Nanobody design against a MEDS domain-containing protein

Target, a MEDS domain-containing protein from Bacillaceae: MKGEIMNQNTCAHVLYSYDNGEAYIKNAIVYITEGIKSGDSVILIENERNIKIIFKQLKSRLTDDQIEKVHAVSNFEFYLTRGSYHPPAVYKQLTKTIAPYIENDIPFRSWANVEWGSLDDPSQIIDWFEKETDKAVLQYKLKVVCAYGKEKMPPEMQSILEKSHPHIMTDENLMKSNTYDPSDMLVKKGD

Starting nanobody, numbered sequentially along the chain: QVQLQESGGGLVQAGGSLRLSCAASGRISSLPWIGWYRQAPGKERELVATIFSGDVLFYADSVRGRFTIARDNAKNTVYLQMNSLNPEDTAVYYCNAFEQLRNILDYAEYWGQGTQVTVSS

In silico complex, binder last:
């Protein structure tokens, strides 16, 4: 199922709300290894502890040349570049990170463990950012998993995020989002 | 090519009010993100208030209920009305805007030079 959604000629914007760390790491490793197997480079936006765990396990599964196709970026540096959550800076980091791949026609996919720091309820800003991300996914045929730790999510965030992600991933399954509407990704014509 | 210029800062007593202005040299009506950040000495720059996705308003917890952000598209100006000021609001306030041009790789971010707000006890 995951390999099917990540095929080379489609785009994917997947919401993964996780609460089991062991299952999370397993799924990240499956995503990375399937990406490498299909000819993609993999951008891994993740905390430093999980990066170490993931690369340790990848060393037993991948060659050195394959591991070089996995580009890890600290999710703190990615999401919290200015010390607190600043969506324009996140967007700048996103474009900086993916530009070399797009400009050089290098196939890639991304796994992002999203952070927003200590903001009390960032749901509206994150909704906006994920809708902007979905526009980029559609325009450039990107493949990305956006992972969110359930323990940190405000109560309404899951349903909000389902509106900007066509697919929802659980530890065991992949399904379509019933509330995703691609027309929401269009720029409003004069308010 | 948008240029941002802040004004309206100054010294004010606790409990007082100020209105900051951010004048833009270009059109701001279609910008997906425009707002205010502040930086106190020795601290990171932090988000104060923003207008994004056209007309959605966001306020940091520390200012919600006291500050109001508004946009005047005819004047290409964004305002920050700051009421019930306290000494912890002392900072340089920066106007910020973000513009995605035609595609994801073609973007611009703009910052003003900042305006000082000092709140005395």
């Amino acid at each position: 199922m995951k390999g099917e959604i990540m095929n080379q000629n489609t785009c994917a914007h997947v919401l993964y709300s996780y609460d089991n760390g062991e299952a999370y790491i397993k799924n990240a490793i499956v995503y990375i290894t399937e990406g490498i197997k299909s000819g993609d480079s993999v951008i891994l936006i993740e905390n430093e502890r999980n990066i170490k765990i993931i690369f340790k396990q990848l060393k037993s599964r991948l060659t050195d040349d394959q591991i070089e196709k996995v580009h890890a970026v600290s999710n703190f540096e990615f999401y919290l570049t200015r010390g607190s959550y600043h969506p324009p800076a996140v967007y700048k980091q996103l474009t900086k990170t993916i530009a070399p791949y797009i400009e050089n026609d290098i196939p890639f996919r991304s796994w992002a463990n999203v952070e927003w720091g200590s903001l009390d309820d960032p749901s509206q800003i994150i909704d906006w950012f994920e809708k902007e991300t979905d526009k980029a996914v559609l325009q450039y045929k990107l493949k990305v998993v956006c992972a969110y730790g359930k323990e940190k999510m405000p109560p309404e965030m899951q349903s909000i995020l389902e509106k900007s992600h066509p697919h929802i991933m659980t530890d065991e399954n992949l399904m379509k989002s019933n509330t995703y509407d691609p027309s929401d990704m269009l720029v409003k014509k004069g308010d | 090519q948008v240029q941002l210029q802040e004004s309206g800062g100054g010294l004010v007593q606790a409990g007082g009010s100020l209105r900051l202005s951010c004048a833009a040299s270009g059109r701001i009506s279609s910008l997906p993100w425009i707002g205010w950040y502040r930086q106190a000495p020795g601290k990171e720059r932090e988000l104060v208030a923003t207008i994004f996705s056209g007309d959605v308003l966001f306020y940091a917890d520390s200012v919600r209920g006291r500050f109001t952000i508004a946009r005047d598209n005819a004047k290409n100006t964004v305002y920050l009305q700051m009421n019930s000021l306290n000494p912890e609001d002392t900072a340089v306030y920066y106007c910020n805007a973000f513009e995605q041009l035609r595609n994801i790789l073609d973007y611009a971010e703009y910052w003003g030079q900042g305006t000082q707000v000092t709140v005395s006890s």

All structures and outcomes here were computed, and none was measured by experiment.

Trial 1. The replacement Y107F removed a hydroxyl from a CDR3 tyrosine that lay against target Y91 and K92. In its presence, predicted binding appeared unaffected, and the starting design remained the baseline. Phenylalanine kept those contacts and also reached target P88, suggesting that the ring was sufficient in this setting.

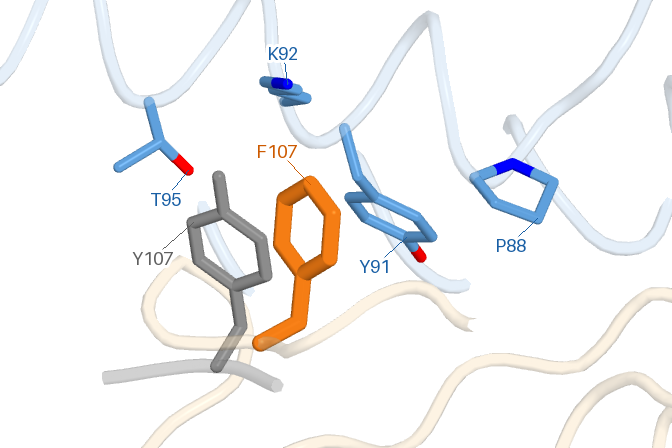
Y107F beside target P88, Y91, K92 and T95, with the old side chain gray, the new one orange and target residues blue. These views use one predicted model apiece and draw its polar contacts as dashes; the description keeps to bonds found in a majority of the models.

Trial 2. Q100Y replaced a CDR3 glutamine that only grazed target E132. When tyrosine was put in, predicted affinity held, and the baseline stayed. The ring packed against target Y91 and E132 and hydrogen-bonded to the latter, so added contacts did not guarantee a gain.

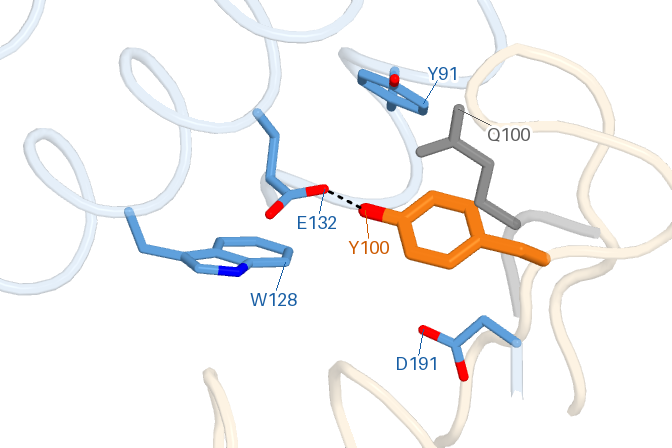
Q100Y with target Y91, W128 and E132.

Trial 3. L105F enlarged a CDR3 leucine that rested on target I98. The effect on modelled binding was neutral, and leucine was retained. Phenylalanine spread across target T95, I98, I102 and Y140, while binder W33 gained contact with target H86. This largely nonpolar helical surface apparently accepted either side chain at this stage.

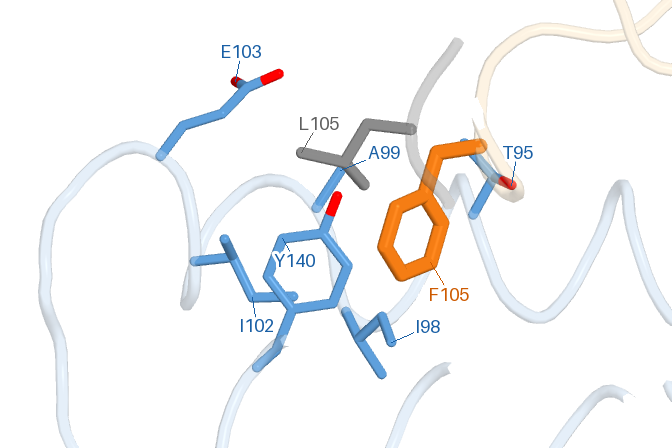
L105F with target T95, I98, I102 and Y140.

Trial 4. W33V shrank a CDR1 tryptophan that covered target P87, P88, I125 and W128. Predicted target engagement was comparable to the baseline, which was kept. Valine touched only target W128, but binder F52 picked up target P87, and the backbone of binder I104 hydrogen-bonded to target Y91. Such adjustments may have offset the missing ring.

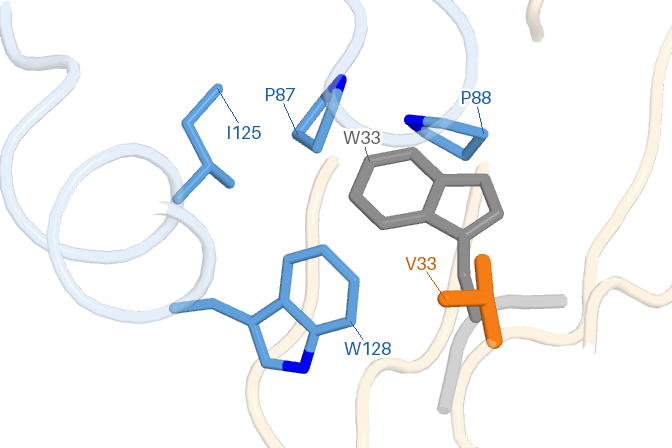
W33V with target P87, P88, I125 and W128.

Trial 5. N103G+I104F changed adjacent CDR3 residues. The asparagine had brushed target Q139 and Y140, and the isoleucine had packed against target A136 and Y140. After these replacements, the binder showed a large gain in predicted affinity and became the baseline.

Binder F104 lay among target Y91, L94, T95, I98, E132 and A136, and its backbone hydrogen-bonded to target Y91 and Q139. Binder G103 made little contact, while binder D61 gained a hydrogen bond to the backbone of target D120. The ring plausibly filled a hydrophobic groove between helices, with glycine giving the loop freedom to seat it. Neither replacement was tested alone, so the credit belonged to the pair.

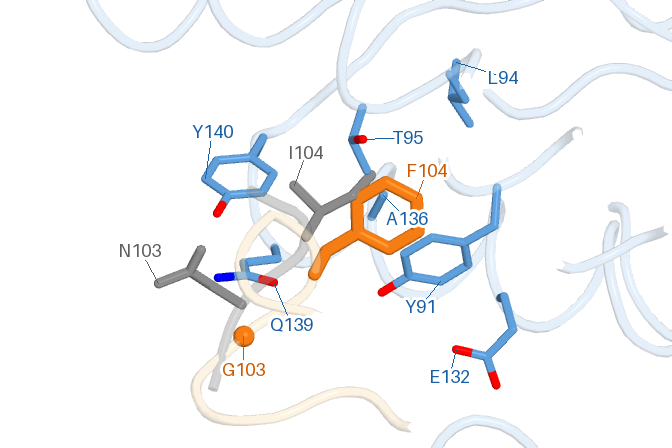
N103G+I104F with target Y91, L94, T95, E132, A136 and Q139.

Trial 6. N96I+Y107P altered both sides of CDR3, where the asparagine had lightly touched target H86 and the tyrosine had lain against target Y91, K92 and T95. In short, binding was predicted to be far worse, and the pair was dropped. The variant could not be placed on the target with confidence. Proline removes the aromatic ring and restricts the backbone, while isoleucine replaces a polar group with a branched, nonpolar one. Either or both might have disturbed the loop.

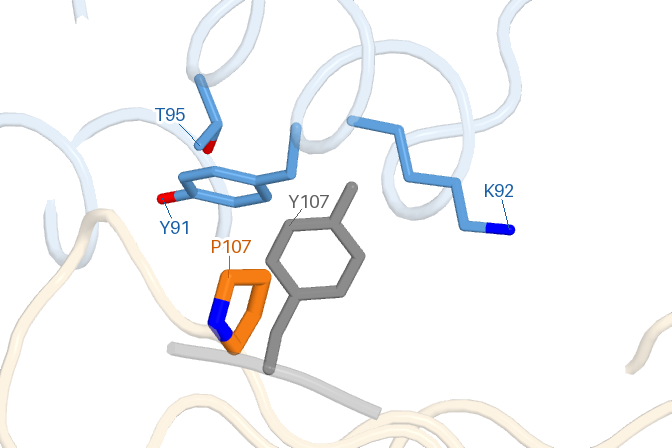
Y107P with target Y91, K92 and T95.

Trial 7. I28T put a smaller, polar side chain at a CDR1 position with no consistent target contact. In its presence, predicted binding appeared greatly diminished, and isoleucine was retained. No reliable binding arrangement emerged. Direct contacts could not explain this, although the isoleucine may have supported the shape of its own loop.

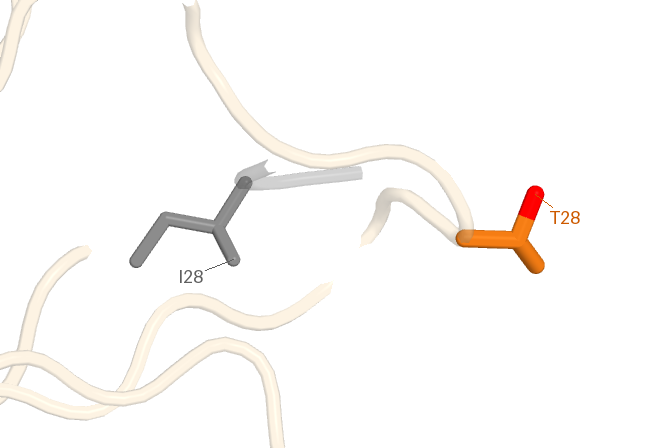
I28T laid onto the earlier design's pose, with no target residue near enough to draw.

Trial 8. Y107F was tried on the baseline containing N103G+I104F, where the tyrosine touched target Y91, K92 and T95. When phenylalanine was put in, predicted affinity fell steeply, and the baseline stood. The ring kept the same partners, but binder E44 lost contact with target R82, and binder D61 lost its hydrogen bond to target D120. The local contacts did not explain the fall. Set beside trial 1, it showed that a replacement tolerated in one background could be costly in another.

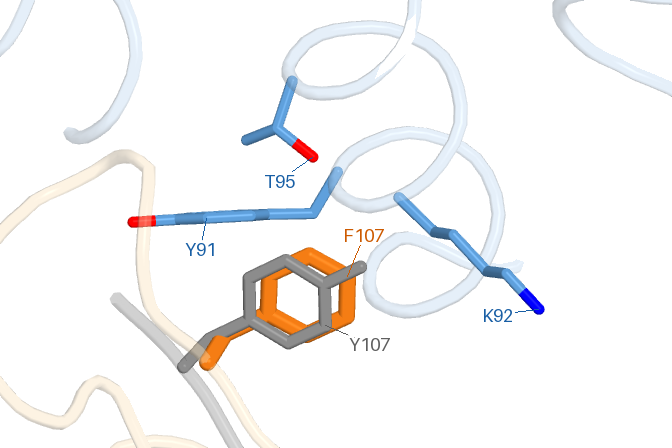
Y107F with target Y91, K92 and T95.

Trial 9. F98H put a smaller, polar ring in place of a CDR3 phenylalanine that contacted target P88, Y91 and W128. The effect on predicted binding was positive, and this design became the baseline.

Histidine packed against target Y91 and hydrogen-bonded to it, and the binder shifted on the target. Binder P32 met target W128, binder W33 exchanged target P87 for Y91, and binder L47 took over contact with target H86 from binder Y37. The benefit may have come from this reseating as much as from the new bond.

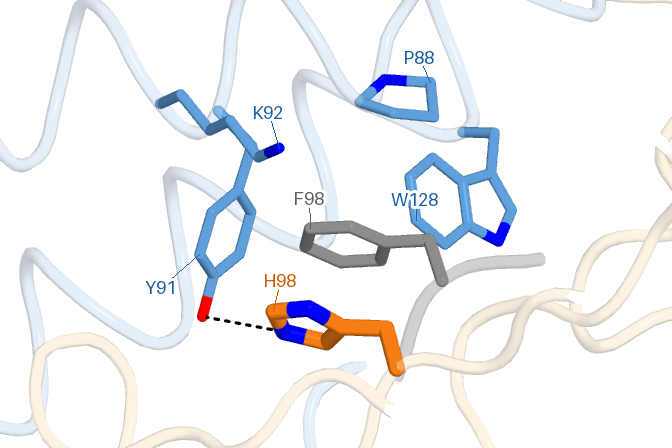
F98H with target P88, Y91, K92 and W128.

Trial 10. P32L replaced the CDR1 proline that now rested on target W128. Predicted target engagement improved over the baseline, and the replacement was carried forward.

Leucine reached target Y91 and E132 as well as W128. Binder Y37 regained target H86, and binder F58 moved from target H86 to P87 and L119. The longer nonpolar side chain probably fitted the two aromatic rings better. The gain came despite the loss of hydrogen bonds from binder H98 to target Y91 and from binder Q100 to target E132, suggesting that neither was essential.

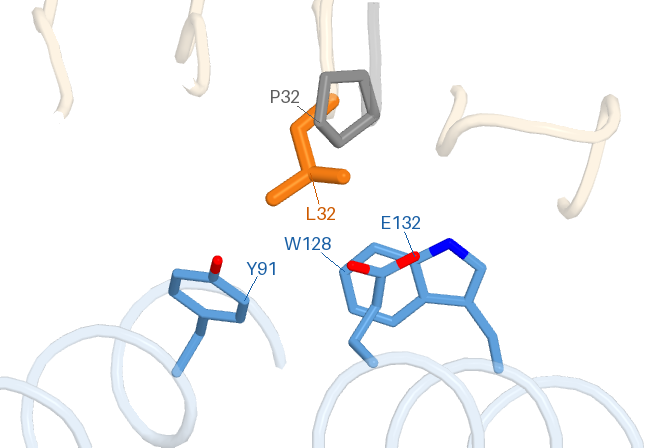
P32L with target Y91, W128 and E132.

Trial 11. L105F was tried on this baseline, where the leucine contacted target T95, I98, A99, I102 and Y140 and its backbone hydrogen-bonded to target Y140. After the replacement, the binder showed a loss in predicted affinity, so leucine stayed.

Phenylalanine added target L94 but lost the backbone bond. Neighboring binder F104 gave up target T95 and I98, though it gained contact with target E132 and a backbone bond to target Y91. The adjacent rings may have competed for space, which would fit the neutral result of trial 3, when binder position 104 still held isoleucine.

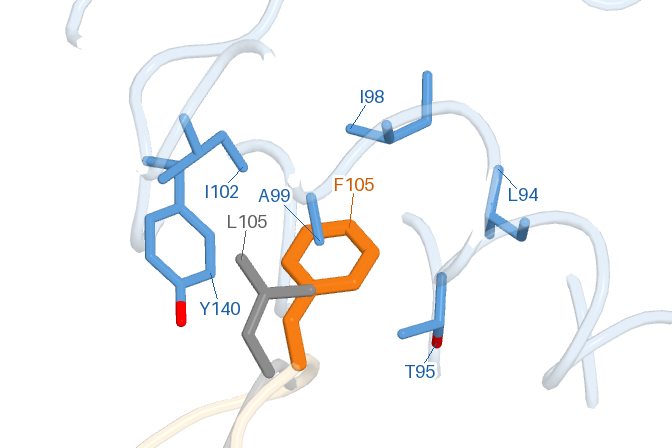
L105F with target L94, T95, I98, A99, I102 and Y140.

Trial 12. L105M put a flexible, unbranched side chain in place of the same leucine, on the surface running from target T95 to Y140. In short, no change in binding was predicted, and the baseline remained. Methionine kept the packing partners but lost the backbone bond to target Y140, while binder F104 gained one to target Y91. Since the same exchange occurred in trial 11, bulk seemed the likelier cause of that loss.

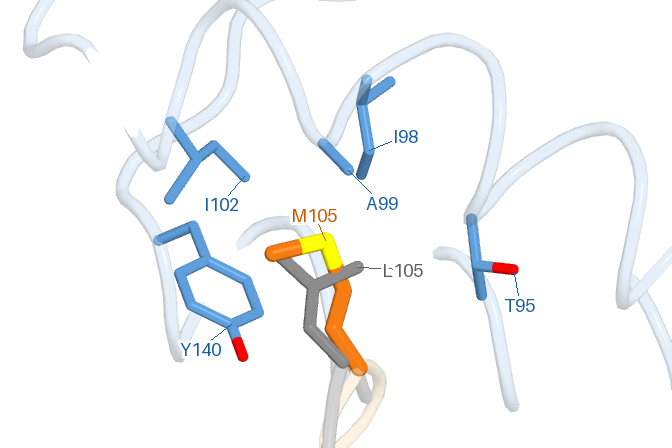
L105M with target T95, I98, A99, I102 and Y140.

Trial 13. R102G removed the side chain of a CDR3 arginine whose backbone hydrogen-bonded to target Q139. In its presence, predicted binding appeared unaffected, and the baseline was kept. Glycine only skimmed target Q139, and binder Y37 lost contact with target H86. Neither the positive charge nor that bond seemed critical.

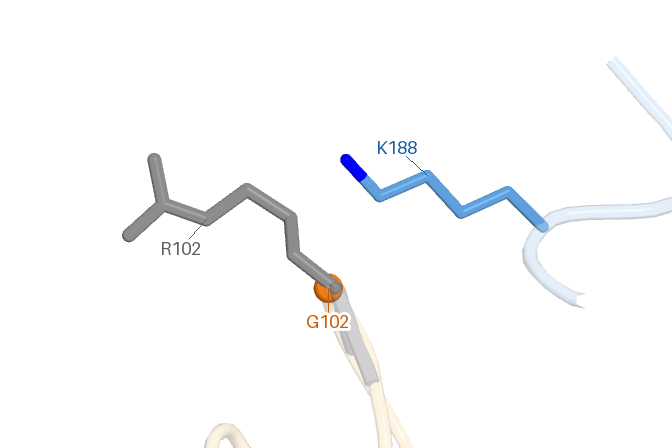
R102G with target K188.

Trial 14. F52W enlarged a CDR2 ring that sat against target P87, P88, I125 and W128. When tryptophan was put in, predicted affinity held, and the baseline stayed. The new ring kept these partners and reached target F129, but binder W33 lost target W128 and binder L32 lost target E132. The extra reach may have been cancelled by the displacement of these neighbors.

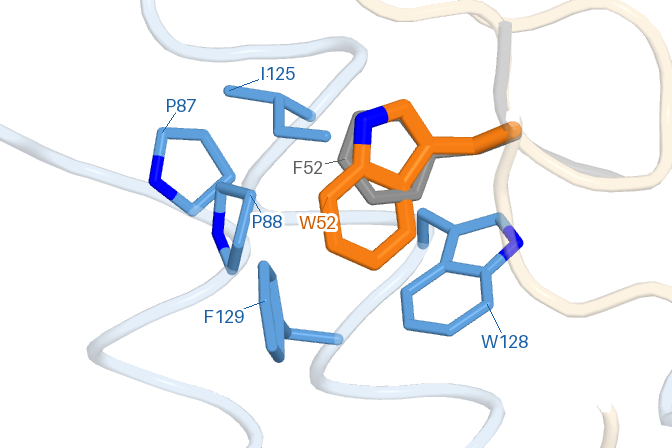
F52W with target P87, P88, I125, W128 and F129.

Trial 15. S29E added a negative charge at a CDR1 serine that just reached target D191. The effect on modelled binding was neutral, and serine was retained. Glutamate made no lasting target contact, so it probably stayed clear of the similarly charged aspartate.

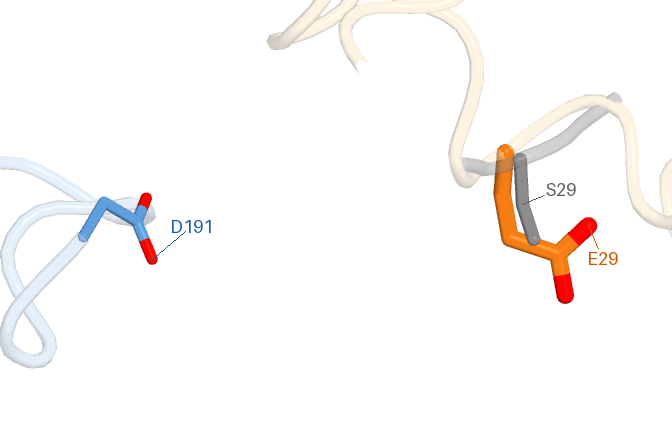
S29E with target D191.

The best design overall came from trial 10 and carried P32L+F98H+N103G+I104F. It had a confidently modelled interface and was predicted to bind far better than the starting nanobody.

Final sequence: QVQLQESGGGLVQAGGSLRLSCAASGRISSLLWIGWYRQAPGKERELVATIFSGDVLFYADSVRGRFTIARDNAKNTVYLQMNSLNPEDTAVYYCNAHEQLRGFLDYAEYWGQGTQVTVSS

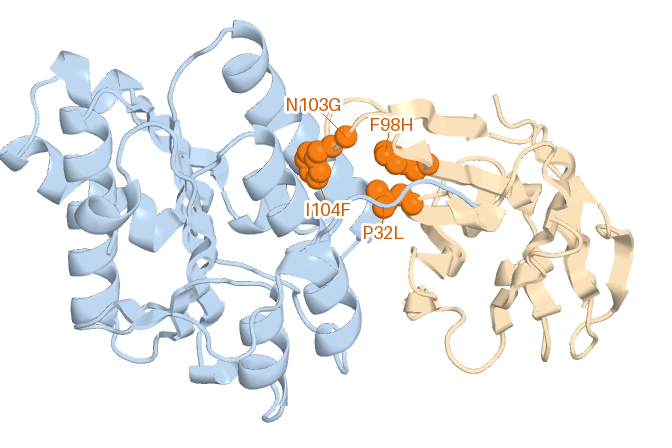
The final complex, with the target pale blue, the binder pale orange and the side chains that differ from the start as orange spheres.

The predictions favored a binder that covered two largely hydrophobic areas of the target. The helical surface around target Y91, L94, T95, I98, A136 and Y140 suited an aromatic ring at binder 104, introduced together with glycine at 103, and leucine or methionine at 105. The area around target P87, P88, I125 and W128 was covered by binder W33, F52, V56 and F58, with leucine favored over proline at binder 32 to span target Y91 and W128. Histidine was favored over phenylalanine at binder 98, beside target Y91.

Polar contacts completed the modelled interface. They included CDR3 backbone bonds to target Q139 and Y140, and salt bridges from binder E44 to target R82 and from binder E109 to target K92, although those salt bridges were never tested directly.

The predictions argued against a second phenylalanine at binder 105 beside F104, and against N96I+Y107P. They also favored keeping binder Y107 once CDR3 had been remodelled, and keeping binder I28 despite its lack of steady target contact.